Student: The binder covers a surface where a short helix and its neighbouring loops lie beside a pair of cysteines. The target is a thioredoxin-like fold domain-containing protein from Chloroflexota.

Target sequence: MPVVRVISALGCRPCERVKIRLEEIQGRHPDLVIDHVDMLTDEGVALSARHRIWTLPTLIIDDAIVAEGDVELPDLEAVLGFVPSGS

Starting binder: NLKLKKLKIMKQIKEYKEFFFEIFKRIKEMESEEKRRERRNDGDVYTFSPEELKRLFRRMMRQMMELVKILIHLLKNSQ

Structure prediction before any mutation:
Amino acid sequence: MPVVRVISALGCRPCERVKIRLEEIQGRHPDLVIDHVDMLTDEGVALSARHRIWTLPTLIIDDAIVAEGDVELPDLEAVLGFVPSGS
Amino acid sequence: NLKLKKLKIMKQIKEYKEFFFEIFKRIKEMESEEKRRERRNDGDVYTFSPEELKRLFRRMMRQMMELVKILIHLLKNSQ
Repeated sequence: MPVVRVISALGCRPCERVKIRLEEIQGRHPDLVIDHVDMLTDEGVALSARHRIWTLPTLIIDDAIVAEGDVELPDLEAVLGFVPSGS
Repeated sequence: NLKLKKLKIMKQIKEYKEFFFEIFKRIKEMESEEKRRERRNDGDVYTFSPEELKRLFRRMMRQMMELVKILIHLLKNSQ
């Protein structure tokens, strides 16, 4: 069961766009777990210090940064390991 | 187990210490880049405001100080 952590902040437009794209992917891959972590929480601060996070959004899987910024839907699917269904 | 808990706390304190210097450096950079502040939310990434960095710094300091207190308590009780 893949878990993606999304480090975000209130008012972050790129974070909002990536959130919408992740929700779309989740509609096609219901096993995807999205854990939204606000930067200004205890968990957010700990993750930011561990990974030296300076830009938002930042996506983390298995304790590794896999994407940063306003990543488009196809690139998000590739990073998450979902390949489009081919014919 | 007590040894693993101590090691995890020490690692977390180290992570905060290293990040502390980076936050301070960023605040100084932001003070010298005032005319670029408007771009932090328009592009592909969101960058922190000085106010957000100060809040992050305060929260990090509180967490680090709490971890130090826990570590001291564990070291005294390990005898």

What holds them together?

Tutor: Two binder helices flank target residues M39 to W54, while a binder loop reaches target C12 and L56. All structures and outcomes here come from prediction and may not match real binding.

Student: Binder E66, in helix 2, has no steady target contact. Is E66K predicted to be good or bad for binding?

Tutor: Neither. Lysine forms a salt bridge with target D42, but binder Q63 loses its hydrogen bonds there, so the changes may cancel.

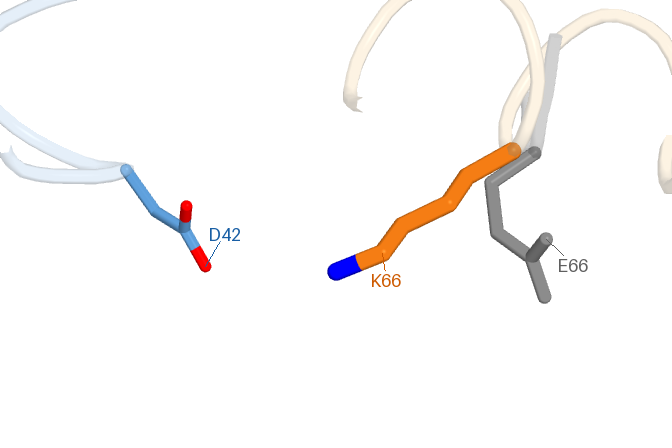
E66K near target D42, with the old side chain gray, the new one orange and target residues blue. Dashes in these pictures mark polar contacts in a single prediction; the description keeps to bonds found in a majority of the models.

Student: Binder R59, in helix 2, packs against target L40, T41 and V45, hydrogen-bonds to the L40 backbone and pairs with D42. After R59N, is binding predicted to be more or less avid?

Tutor: Apparently unchanged. Asparagine keeps the hydrogen bond and the V45 contact, suggesting the salt bridge is dispensable.

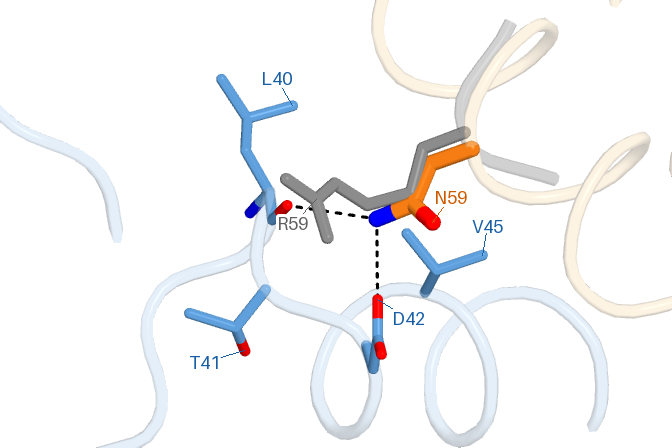
R59N with target L40, T41, D42 and V45.

Student: Does the R59M mutant hold on more tightly in the model?

Tutor: Seemingly not; its grip stays similar. Methionine keeps the packing without the polar bonds, and binder R62 pairs with target D42, perhaps compensating.

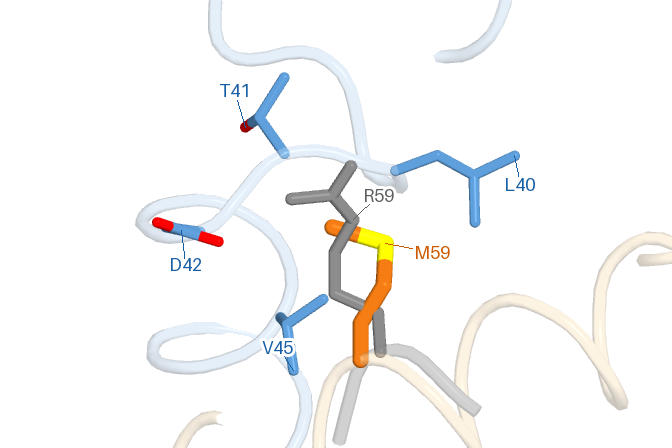
R59M with target L40, T41, D42 and V45.

Student: Is R59Y predicted to improve on the parent sequence?

Tutor: No, it is a step backward. No reliable bound arrangement emerges; a rigid ring may fit poorly where flexible or smaller side chains manage.

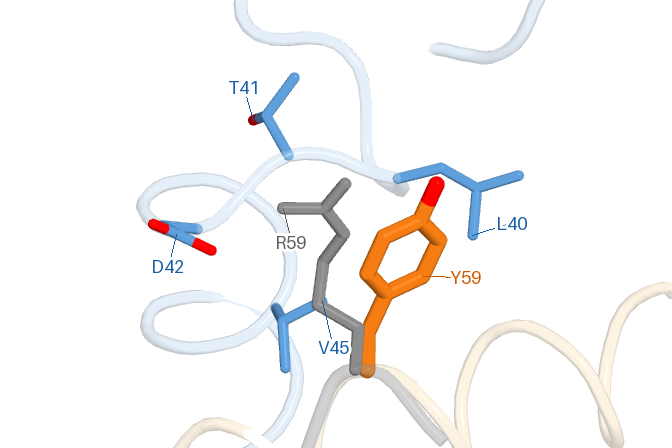
R59Y with target L40, T41, D42 and V45.

Student: Binder E18, in helix 1, forms a salt bridge with target R52. Does E18L hurt predicted binding?

Tutor: No, it is essentially unchanged. Leucine only grazes R52, and binder N41 loses its contacts with target G11 and R13, so neither interaction looks essential.

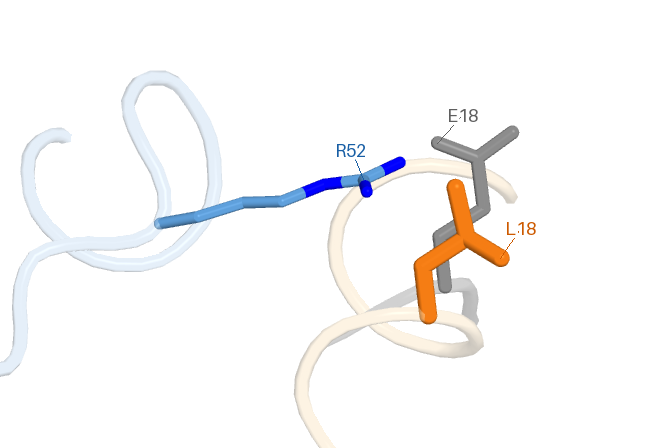
E18L with target R52.

Student: Binder Y16, in helix 1, rests on target V45, A46 and A49. Is Y16S expected to be good or bad?

Tutor: Bad. The model cannot place the binder with confidence. Serine is probably too small to cover that nonpolar patch.

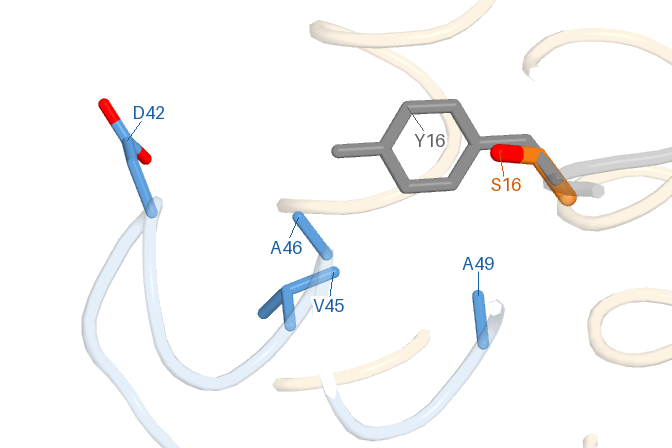
Y16S with target D42, V45, A46 and A49.

Student: And after Y16N, is modelled binding more or less avid?

Tutor: Less, it seems, again without a trustworthy placement. Both small polar replacements suggest the patch needs a broad hydrophobic face.

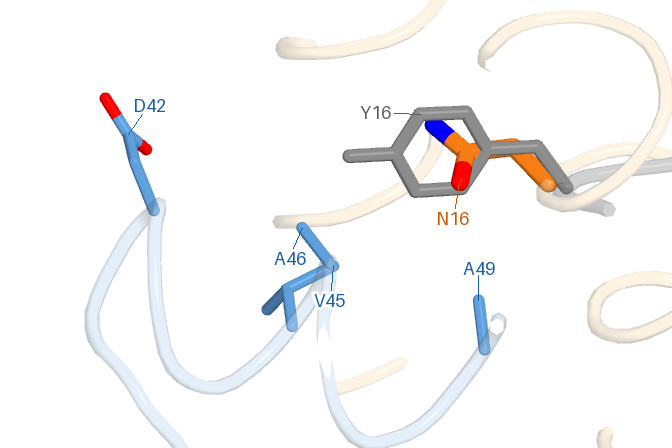
Y16N with target D42, V45, A46 and A49.

Student: Binder M60, in helix 2, packs against target V45. Is the M60T mutant predicted to hold on more tightly?

Tutor: Seemingly yes, and it becomes the parent sequence. Threonine hardly reaches V45. Binder Y46 gains target A9, while binder F19 and N41 lose some contacts. The complex may settle differently, but the contacts don't explain the gain.

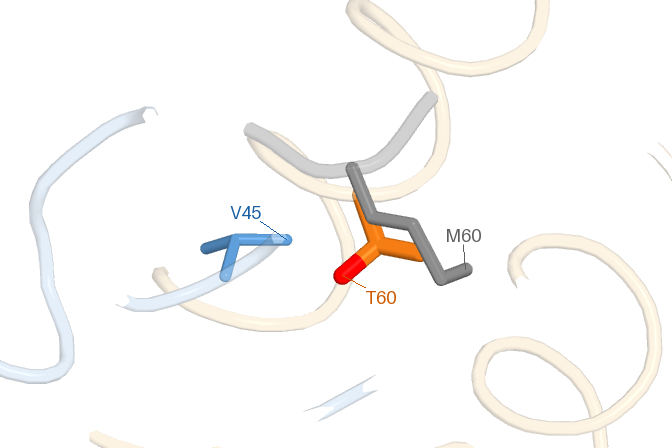
M60T with target V45.

Student: Binder E22, in helix 1, lies against target W54. Is E22L a predicted improvement on this parent sequence?

Tutor: No, a step backward. Leucine still touches W54, and binder L53 joins it, but binder R59 loses its hydrogen bond to target L40. This edge of the tryptophan may prefer a polar neighbour.

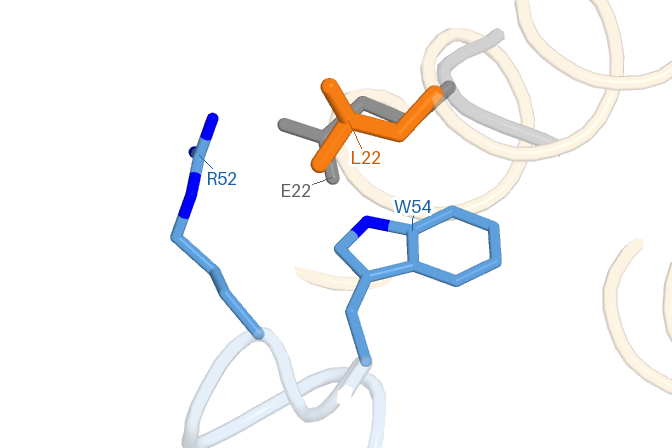
E22L with target R52 and W54.

Student: Back at binder R59, which pairs with target D42, does R59E hurt computed binding?

Tutor: Yes. Glutamate keeps target V45 but puts negative charge near D42, and binder Y16 loses V45. Repulsion is a likely cause, since uncharged asparagine and methionine are tolerated.

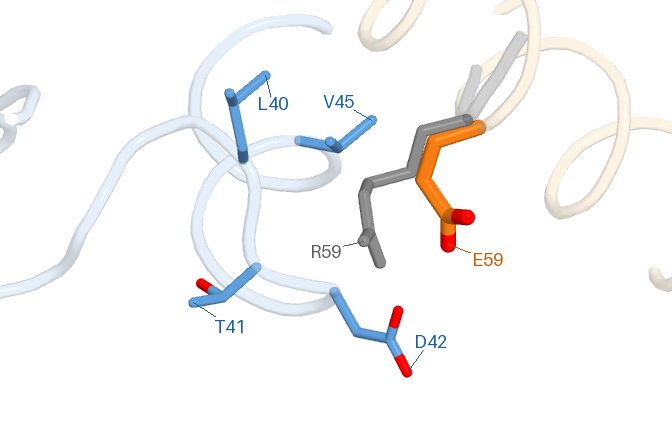
R59E with target L40, T41, D42 and V45.

Student: Binder T60 only brushes target V45. Is T60V good or bad in the prediction?

Tutor: Bad, although valine packs against V45 and binder Q63 regains a hydrogen bond to target D42. Threonine outperforms both methionine and valine, so its polarity may matter, though the contacts don't show how.

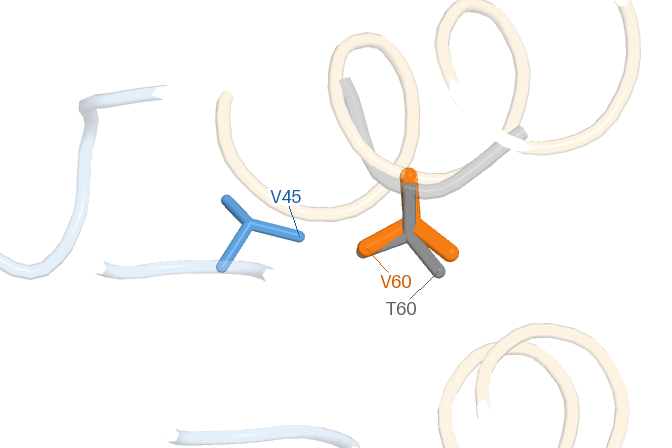
T60V with target V45.

Student: Binder Q63, in helix 2, touches target D42 and V45 and hydrogen-bonds to the D42 backbone. After Q63L, is predicted binding more or less avid?

Tutor: More, it seems, so Q63L joins the parent sequence. Leucine keeps both contacts without the hydrogen bond, and probably suits the nonpolar V45 better.

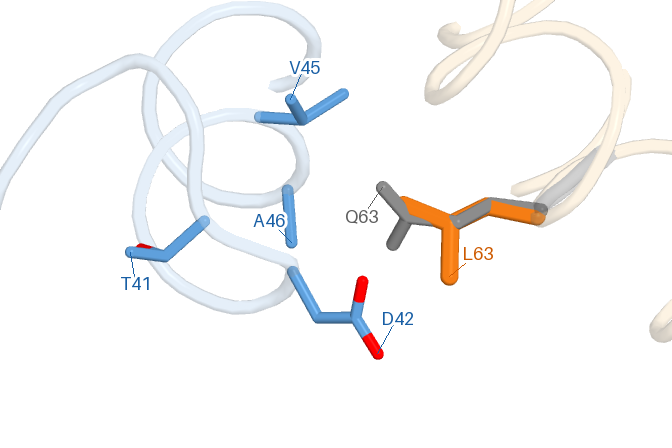
Q63L with target T41, D42, V45 and A46.

Student: Binder F19, in helix 1, touches target S48, A49 and W54. In the binder loop, D44 sits near the like-charged target D70, and F48 meets target M39, W54 and L56. With F19V, D44Q and F48Y together, is the modelled hold tighter?

Tutor: Seemingly not; it loosens greatly. Valine loses S48, glutamine skims target P14 and R17, and tyrosine keeps phenylalanine's partners. Binder E15 also loses its salt bridge with target R50. Removing the F19 ring is a plausible cause, but the substitutions aren't separated.

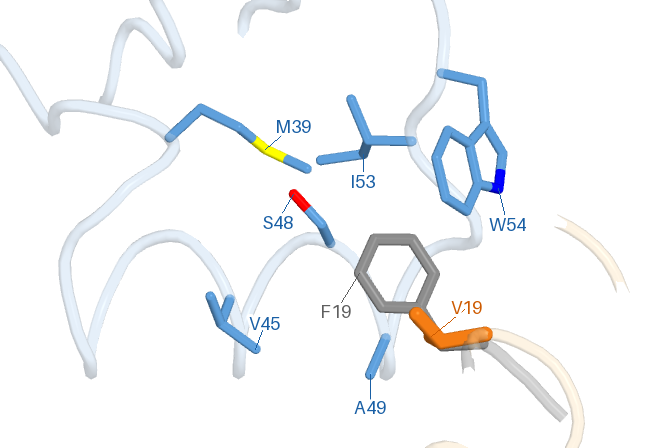
F19V with target M39, V45, S48, A49, I53 and W54.

Student: Binder L56, in helix 2, nestles against target M39, L40 and W54. Is L56Y predicted to beat the parent sequence?

Tutor: No, it is a large step backward. Tyrosine keeps M39 but trades L40 and W54 for target V45 and S48, hydrogen-bonding to S48. The ring is probably too bulky for leucine's niche.

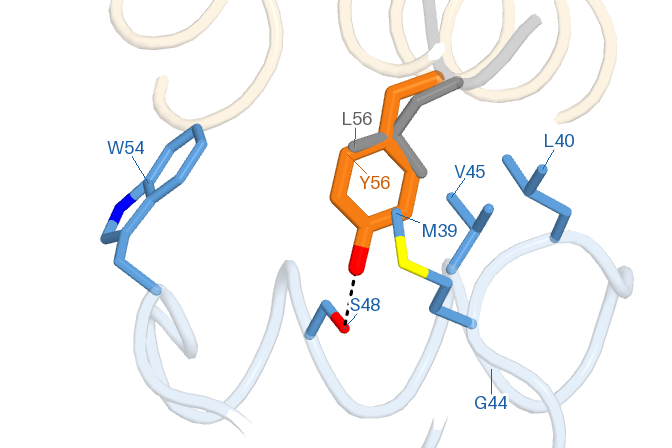
L56Y with target M39, L40, G44, V45, S48 and W54.

Student: Binder R26, in helix 1, touches target W54, binder D44 is near target D70, and binder L63 covers target D42 and V45. Do R26L, D44E and L63K together hurt predicted binding?

Tutor: Yes, severely. Leucine keeps W54, while glutamate and lysine form salt bridges with target R17 and D42, respectively. However, lysine gives up V45, and binder L56 loses W54. Lost hydrophobic packing may outweigh the new charge pairs, though no single substitution can be blamed.

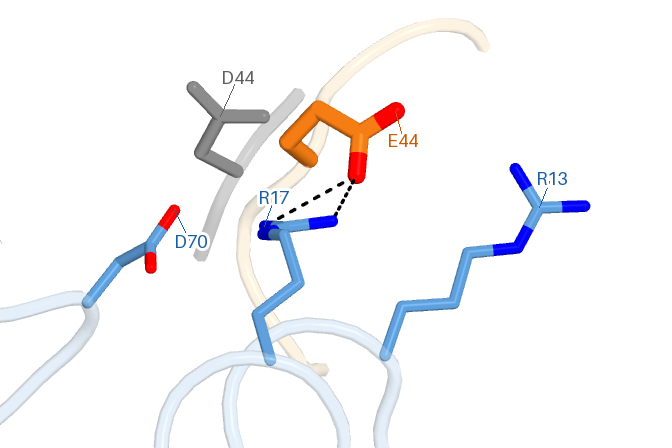
D44E with target R13, R17 and D70.

Student: Binder E15, in helix 1, packs against target R50 and forms a salt bridge with it. Is E15D expected to be good or bad?

Tutor: Neither, so the parent sequence stays. The shorter aspartate keeps the contact without the bridge, which apparently contributes little.

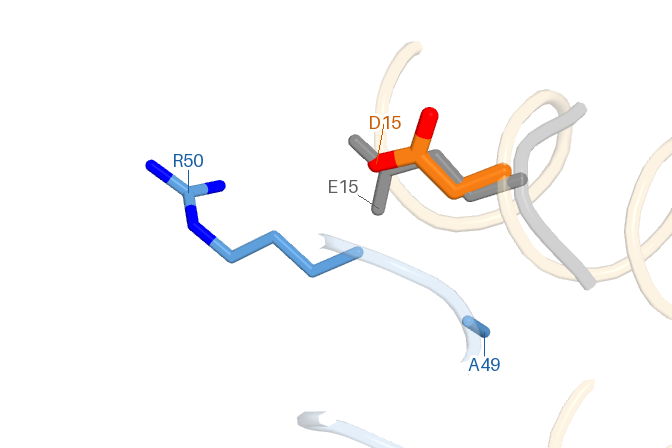
E15D with target A49 and R50.

Student: Binder V45, in the loop, has no steady target contact in the parent sequence. If V45G is combined with E15D, beside target R50, and F48Y, beside target M39, W54 and L56, is predicted binding more or less avid?

Tutor: More, it seems, and all three are kept. Aspartate and tyrosine retain those neighbours, and glycine grazes target P14. Binder D42 pairs with target R17, binder E52 reaches target M39 as binder L56 leaves it, and binder D44 is no longer close to target D70. Glycine may let the loop resettle, but E15D is neutral alone and the other two are never isolated.

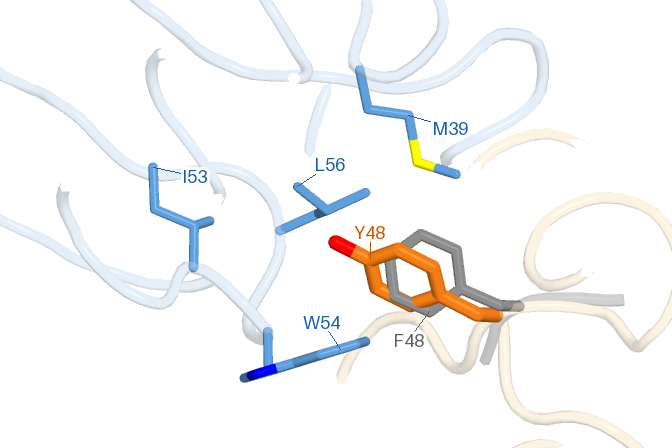
F48Y with target M39, I53, W54 and L56.

Student: Which design is best overall?

Tutor: That mutant, carrying E15D, V45G, F48Y, M60T and Q63L. It is predicted to bind far better than the starting design, with a confidently modelled interface.

Final binder: NLKLKKLKIMKQIKDYKEFFFEIFKRIKEMESEEKRRERRNDGDGYTYSPEELKRLFRRTMRLMMELVKILIHLLKNSQ

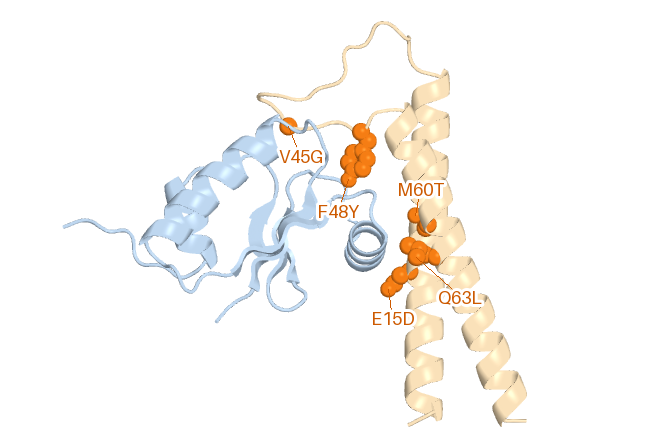
The final complex, with the target pale blue, the binder pale orange and side chains that differ from the start as orange spheres.

Student: What does this target want from a binder?

Tutor: The predictions favor well-fitted hydrophobic cover. That means an aromatic ring at binder 16 over target V45, A46 and A49, leucine at binder 56 against target L40 and W54, and leucine at binder 63 over target V45. The best design also has rings at binder 19, 46 and 48 around target W54 and L56, and glycine at binder 45, though their separate contributions are untested. Threonine is preferred at binder 60, and glutamate over leucine at 22.

Individual salt bridges at binder 15, 18 and 59 look dispensable, and new ones don't guarantee a gain. The predictions argue against small polar residues at binder 16, tyrosine at 56 or 59, and negative charge at 59, beside target D42.